Q: How does a small protein hold on to a surface where greasy side chains lie among charges of both signs?

A: It has to cover the nonpolar patches while giving nearby charged groups a partner or access to water. That is the problem posed by this site on an archaeal peptidase A2 domain-containing protein. Every structure and outcome here is computed, and none has been checked by experiment.

Q: The target sequence is: MSAESTGIDETYYPPFPWCLVNIHNLPKTKNVIVKGYIDTGSDGTIVTIDIDERLELHRQPIALAETMGIGGKPELRALYAAIFTVKGIEIVTAVDIRDDVEEVLIGRDILHHLILNIDWKKGTTDLKDP

The starting binder, an 88-residue minibinder, is: MGYKERAIEELEKMAEKFKEKDEETAEVLESQKNKLEKVADSPAAEQLKSGSKVLFDHMRKRPPDPELFLLHQRLVQIFEEGEAEEAQ

A model of the two together, with the target as the first chain:
Amino acid sequence: MSAESTGIDETYYPPFPWCLVNIHNLPKTKNVIVKGYIDTGSDGTIVTIDIDERLELHRQPIALAETMGIGGKPELRALYAAIFTVKGIEIVTAVDIRDDVEEVLIGRDILHHLILNIDWKKGTTDLKDP
Amino acid sequence: MGYKERAIEELEKMAEKFKEKDEETAEVLESQKNKLEKVADSPAAEQLKSGSKVLFDHMRKRPPDPELFLLHQRLVQIFEEGEAEEAQ
Repeated sequence: MSAESTGIDETYYPPFPWCLVNIHNLPKTKNVIVKGYIDTGSDGTIVTIDIDERLELHRQPIALAETMGIGGKPELRALYAAIFTVKGIEIVTAVDIRDDVEEVLIGRDILHHLILNIDWKKGTTDLKDP
Repeated sequence: MGYKERAIEELEKMAEKFKEKDEETAEVLESQKNKLEKVADSPAAEQLKSGSKVLFDHMRKRPPDPELFLLHQRLVQIFEEGEAEEAQ
């Protein structure tokens, strides 16, 4: 029996591509390995509050960014540094920490460093270093 | 001035700024200041660490405020300086 590091989660409808990510705090004194759900429509990566409770990412506030909703006012969003390792590739980024999401969502801040292939017919997800 | 006293000063200044703007935030800041004042110098870094989490939990439930975010960054920096000093 082999453990897969990527896939498509069919418990979601429509099915949700995912990859395993290893997330570290900046000093690399704490880490967690979780499924990251691939969201090419998001400019930034979002982690759940329990990831912060495990890694204390709140101790690494690095940016206050503006976002714009459809028809809405710009909103500020605090971002926190984290290190993601995806298929052996290390990427440092700034994440949003939220208590209203159920999964870690991998956005374009991470994905644009990689080659992403999703084959919905075969049910496969692949990530490669370019 | 030591790192504990610098953190107390930052909390006091920001609590004063928020008294009329957002009383609930001012109360959180004052509470963290008071807790820090009561801690002996040796465990002050641990109180700052705990306080950083309390402030983060408070801030994420409210619209972001640039001055409060900067305070959070400054307190984290002060706490890290305190940890480095105590490790020597």

How do they meet?

A: Mainly through the binder's third and fourth helices. Binder F56 sits among target I49, D52, H58, Y80 and I97, and binder F69 lies against target P61, A63, L64 and A78. Binder K53, R60 and E83 form salt bridges with target D52, D99 and R59, respectively. This design begins as the current lead.

Q: What happens with the binder swaps F56→Y and H72→R?

A: The design ranks far worse, with no reliable binding pose. Tyrosine adds a hydroxyl in the largely nonpolar surroundings of F56. Arginine replaces a histidine that touches target P61 and hydrogen-bonds to the backbone of target H58. Either swap could be responsible.

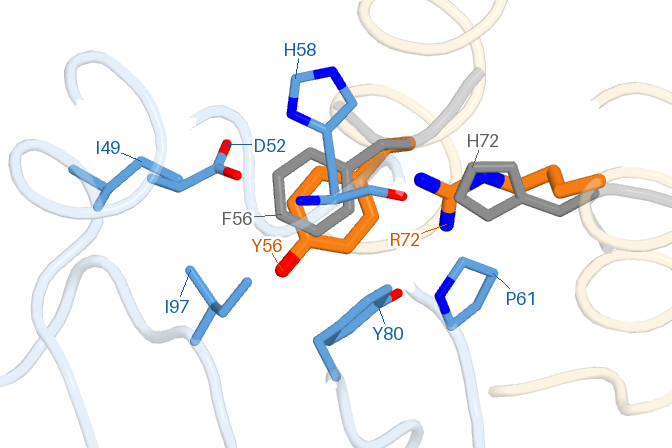
F56→Y and H72→R overlaid on the earlier pose near target I49, H58, P61 and Y80, with old side chains gray, new ones orange and target residues blue. Each close-up shows one of several predicted models, with close polar atoms joined by dashes; the description keeps to bonds found in a majority of the models.

Q: And F56→Y with F69→L?

A: This pair comes out far behind in the prediction, and the binder finds no convincing position. Leucine offers less surface than F69 to the patch around target L64 and A78. Both failed designs contain Y56, which makes it a suspect without isolating it.

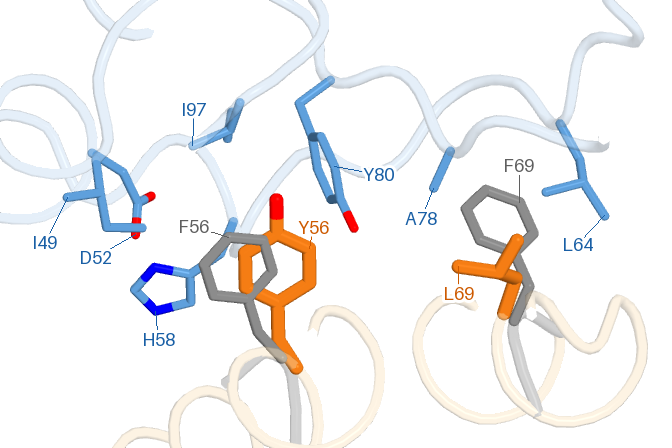
F56→Y and F69→L overlaid on the earlier pose near target I49, L64, A78 and Y80.

Q: What about F69→L with H72→F?

A: It also ranks far worse, with an uncertain pose. Both original residues touch target P61, and phenylalanine cannot make the histidine's hydrogen bond. Keeping F56 is evidently not enough when these two change together.

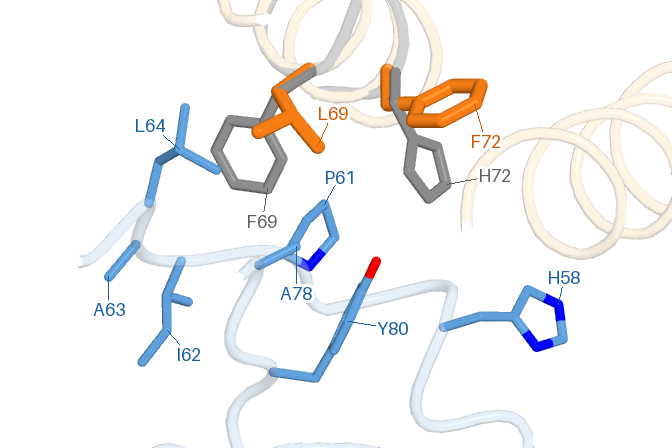
F69→L and H72→F overlaid on the earlier pose near target H58, P61, L64 and A78.

Q: How does F79→L fare?

A: It ranks better and becomes the current lead. In the fourth helix, both the old ring and the new leucine rest against target R59. Leucine may fit the arginine's hydrocarbon stem more comfortably, or favor the helix, but the contacts alone do not explain the gain.

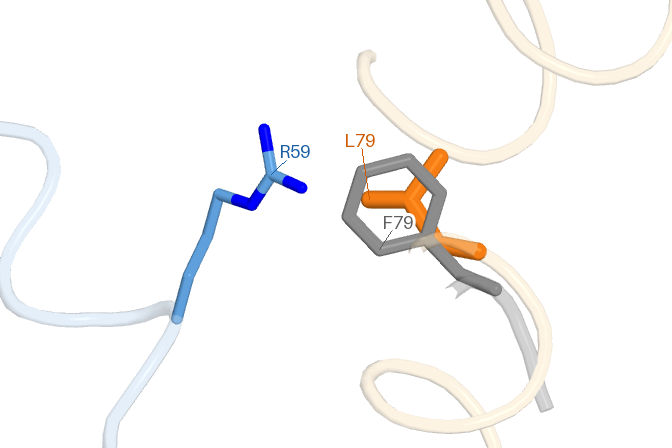
F79→L beside target R59.

Q: What do A26→G and the binder's own H58→Y do?

A: The ranking is about the same, so neither is kept. These positions, in the second and third helices, make no lasting contact with the target before or after.

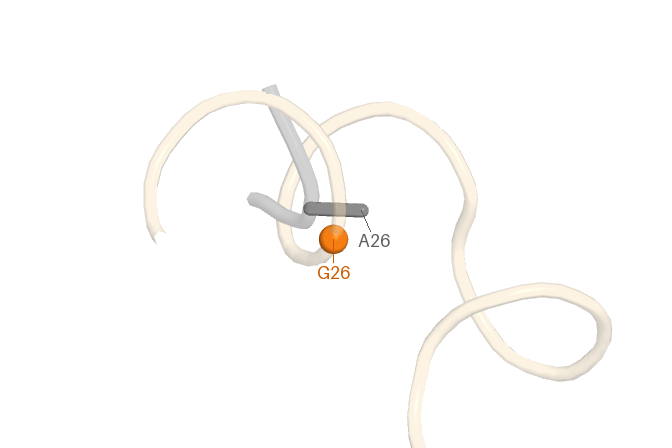
A26→G, with no target residue close enough to draw.

Q: How about K53→E with H72→L?

A: The prediction puts it far behind and cannot place the binder reliably. K53 pairs with target D52 and leans on target H58, so glutamate would turn an attraction into a repulsion. Leucine at 72 also gives up the hydrogen bond to the target's backbone. Their effects cannot be separated.

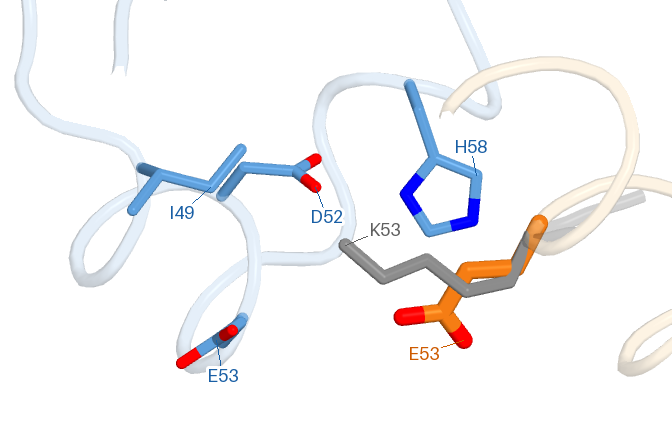
K53→E overlaid on the earlier pose near target I49, D52, E53 and H58.

Q: And P66→A with L79→R?

A: That design ranks far worse, without a dependable pose. P66, early in the fourth helix, touches target L64, and alanine would offer it less surface. Arginine at 79 would put a positive charge against target R59. Repulsion is a plausible cause, though untested alone.

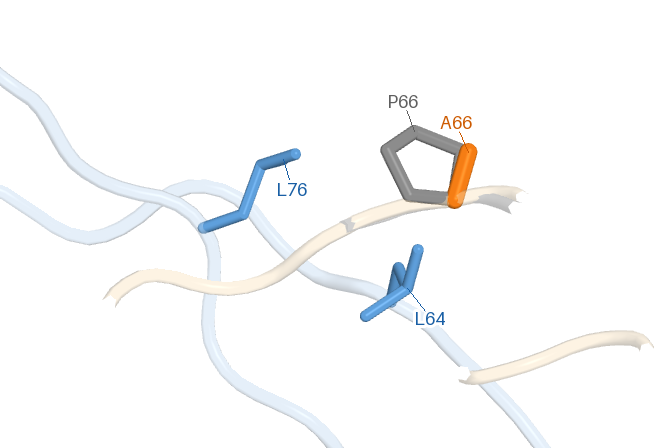
P66→A overlaid on the earlier pose near target L64 and L76.

Q: What comes of K49→F with F56→E?

A: It comes out far behind, and no clear binding arrangement emerges. In the current lead, binder K49 lies near the like charge of target R59 but also bridges to target E56. Phenylalanine would remove both interactions. Glutamate at binder position 56 would bring a negative charge among nonpolar groups and beside target D52, which looks costly.

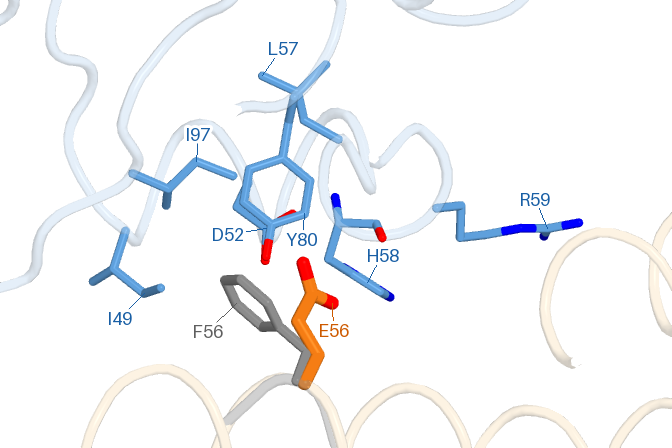
F56→E overlaid on the earlier pose near target I49, D52, H58, Y80 and I97.

Q: What about P43→S with E86→A?

A: This design ranks better, and both swaps enter the current lead. Neither position, in the third and fourth helices, has a steady hold on the target, and the bridge from binder K53 to target D52 actually disappears. The contacts do not account for the gain, although a subtle change in the binder's helices might.

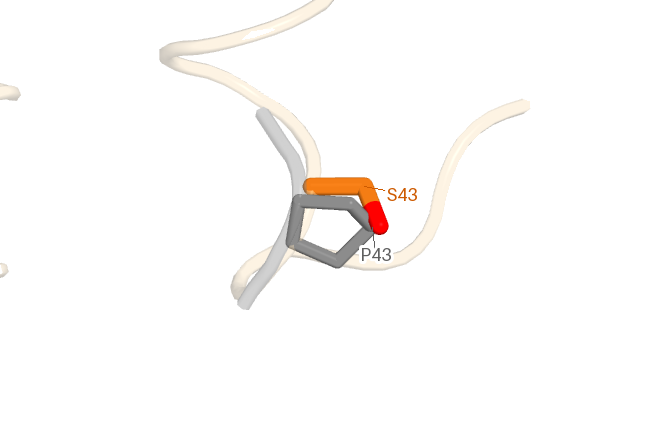
P43→S, with no target residue close enough to draw.

Q: How do K53→R and V76→E fare together?

A: They come out ahead in the prediction and are carried forward. R53 still leans on target H58 and restores the bridge to target D52. E76 keeps valine's contact with target R59 and adds a salt bridge to it. Each swap supplies an opposite charge, so both may contribute.

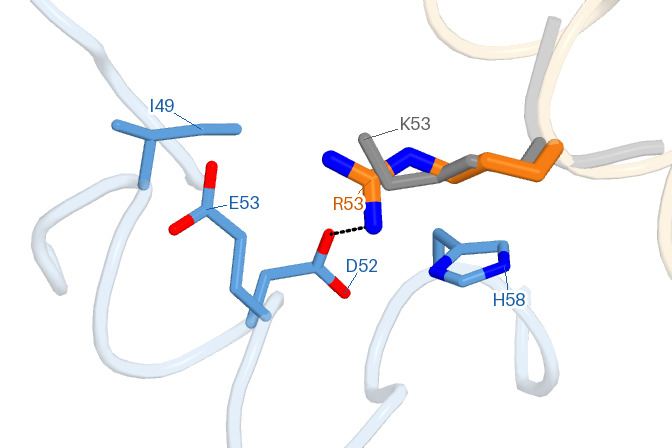
K53→R near target I49, D52, E53 and H58.

Q: What does F56→L do?

A: It ranks far worse, and the pose becomes unreliable. This single swap shows that the position matters in its own right. Leucine is nonpolar too, but probably cannot span target I49, H58, Y80 and I97 as the flat ring does. Together with the tyrosine and glutamate designs, this suggests a pocket particular about both shape and polarity.

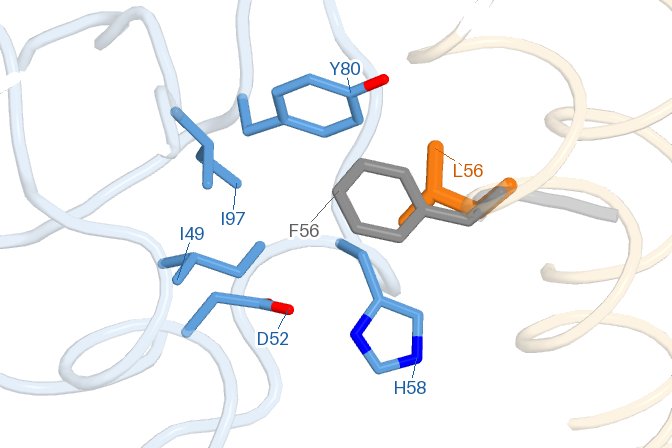
F56→L overlaid on the earlier pose among target I49, D52, H58, Y80 and I97.

Q: And S50→A with E76→V?

A: The pair ranks worse. Position 50, in the third helix, has no regular target contact in either form. Valine still touches target R59 but loses the salt bridge, which is the likelier explanation, although S50→A may play a part.

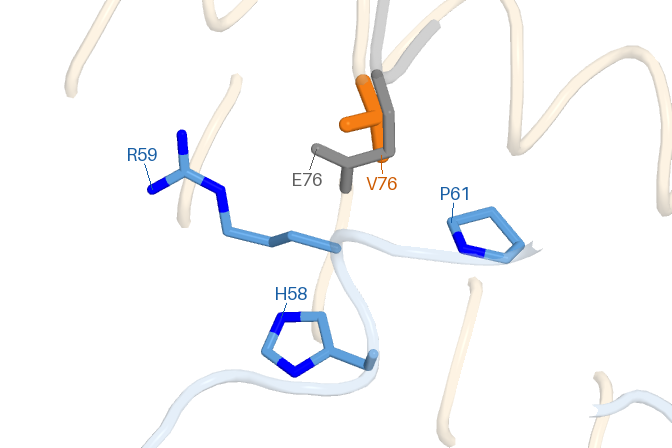
E76→V near target H58, R59 and P61.

Q: What happens with A26→G and S52→K?

A: The design falls far behind in the prediction, with no trustworthy pose. Neither original residue consistently touches the target, so lost contacts do not explain it. G26 was tolerated in an earlier pair, which points tentatively to the long, charged lysine in the third helix.

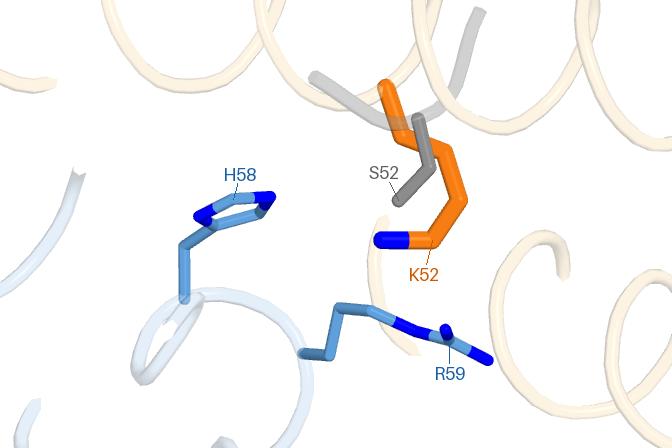
S52→K near target H58 and R59.

Q: How about P64→F?

A: It ranks far worse. This proline, in the loop between the interface helices, rests on target L76. Phenylalanine keeps that contact and reaches target L64 as well, but binder P66 loses target L64 and binder F69 loses target A63. The larger side chain or the looser backbone may unseat the start of the fourth helix.

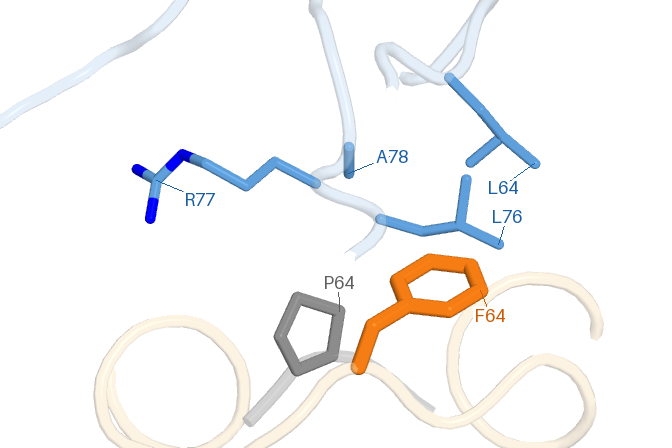
P64→F near target L64, L76, R77 and A78.

Q: What about S52→K with E80→D?

A: It comes out far behind, and the binder's placement is uncertain. E80, in the fourth helix, only grazes target R59, and aspartate keeps its charge with a shorter reach. Two failed designs now share K52, strengthening the suspicion without proving it.

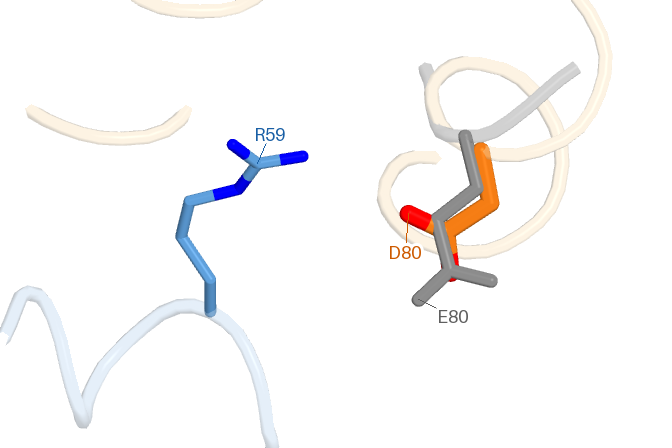
E80→D overlaid on the earlier pose near target R59.

Q: How does P66→E fare?

A: The ranking holds about level, and the swap is not kept. Glutamate still touches target L64, though it loses proline's contact with target L76, and binder R53 slips off target H58. Proline thus seems replaceable here, which shifts suspicion toward L79→R in the earlier pair with P66→A.

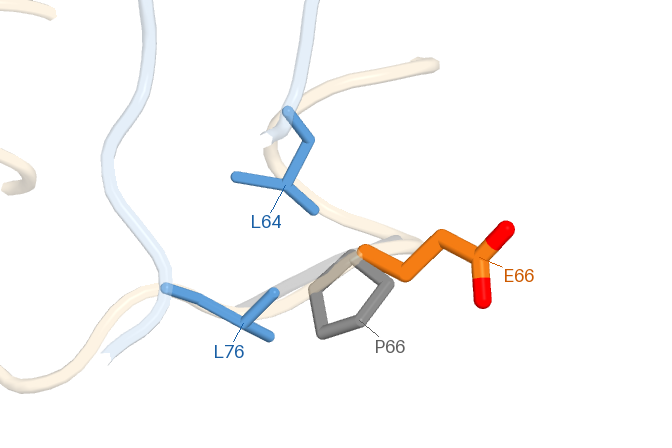
P66→E near target L64 and L76.

Q: And E76→Y?

A: That swap ranks far worse. Tyrosine stays against target R59 and newly touches and hydrogen-bonds to target H58, but the salt bridge is gone. As with valine, the missing negative charge probably matters, and the ring's bulk may add to the cost.

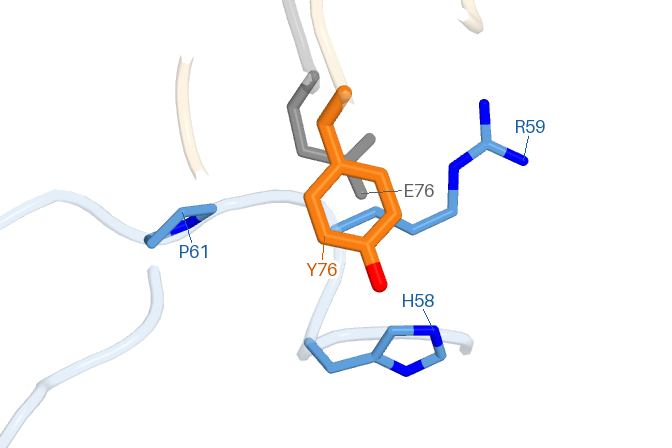
E76→Y near target H58, R59 and P61.

Q: What does H72→E do?

A: It comes out behind in the prediction. Glutamate keeps the contact with target P61 but trades the hydrogen bond to the backbone of target H58 for one to target Y80. Binder R53 also loses touch with target H58. Histidine's ring and backbone bond appear to suit this spot better, which also fits the paired designs with arginine, phenylalanine or leucine here.

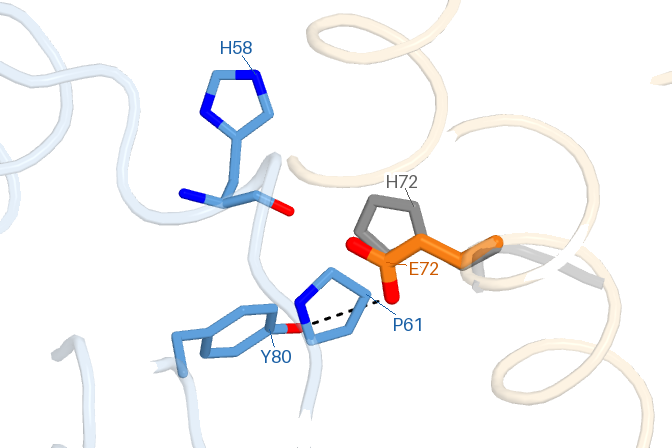
H72→E near target H58, P61 and Y80.

Q: Which design is best overall?

A: The one carrying P43→S, K53→R, V76→E, F79→L and E86→A. It ranks far better than the start, and its interface is predicted with confidence.

Its sequence is: MGYKERAIEELEKMAEKFKEKDEETAEVLESQKNKLEKVADSSAAEQLKSGSRVLFDHMRKRPPDPELFLLHQRLEQILEEGEAEAAQ

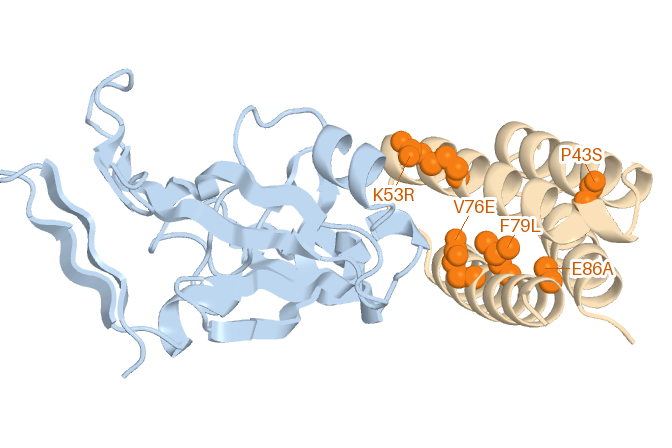
The final complex, with the target pale blue, the binder pale orange and side chains that differ from the start as orange spheres.

Q: What does this target want from a binder?

A: The predictions favor phenylalanine at binder position 56, filling the pocket around target I49, H58, Y80 and I97. They also favor proline at 64 against target L76, and histidine at 72 bonding to the backbone of target H58. Binder F69 covers the patch from target P61 to A78, though it was never changed alone, and binder Q73 hydrogen-bonds to the backbone of target P61.

Around these, the predictions favor complementary charges. Binder K49, R53 and R60 meet target E56, D52 and D99, respectively. Target R59 is best served by glutamates at binder positions 76 and 83, with leucine alongside at 79.

They disfavor shrinking F56, putting a bulky ring at 64 or 76, and trading H72 for glutamate. Less certainly, since these swaps came in pairs, they argue against polar groups at 56, lysine at 52, and like charges facing target D52 or R59. Extra contacts do not appear to pay when they cost a salt bridge or displace neighboring side chains.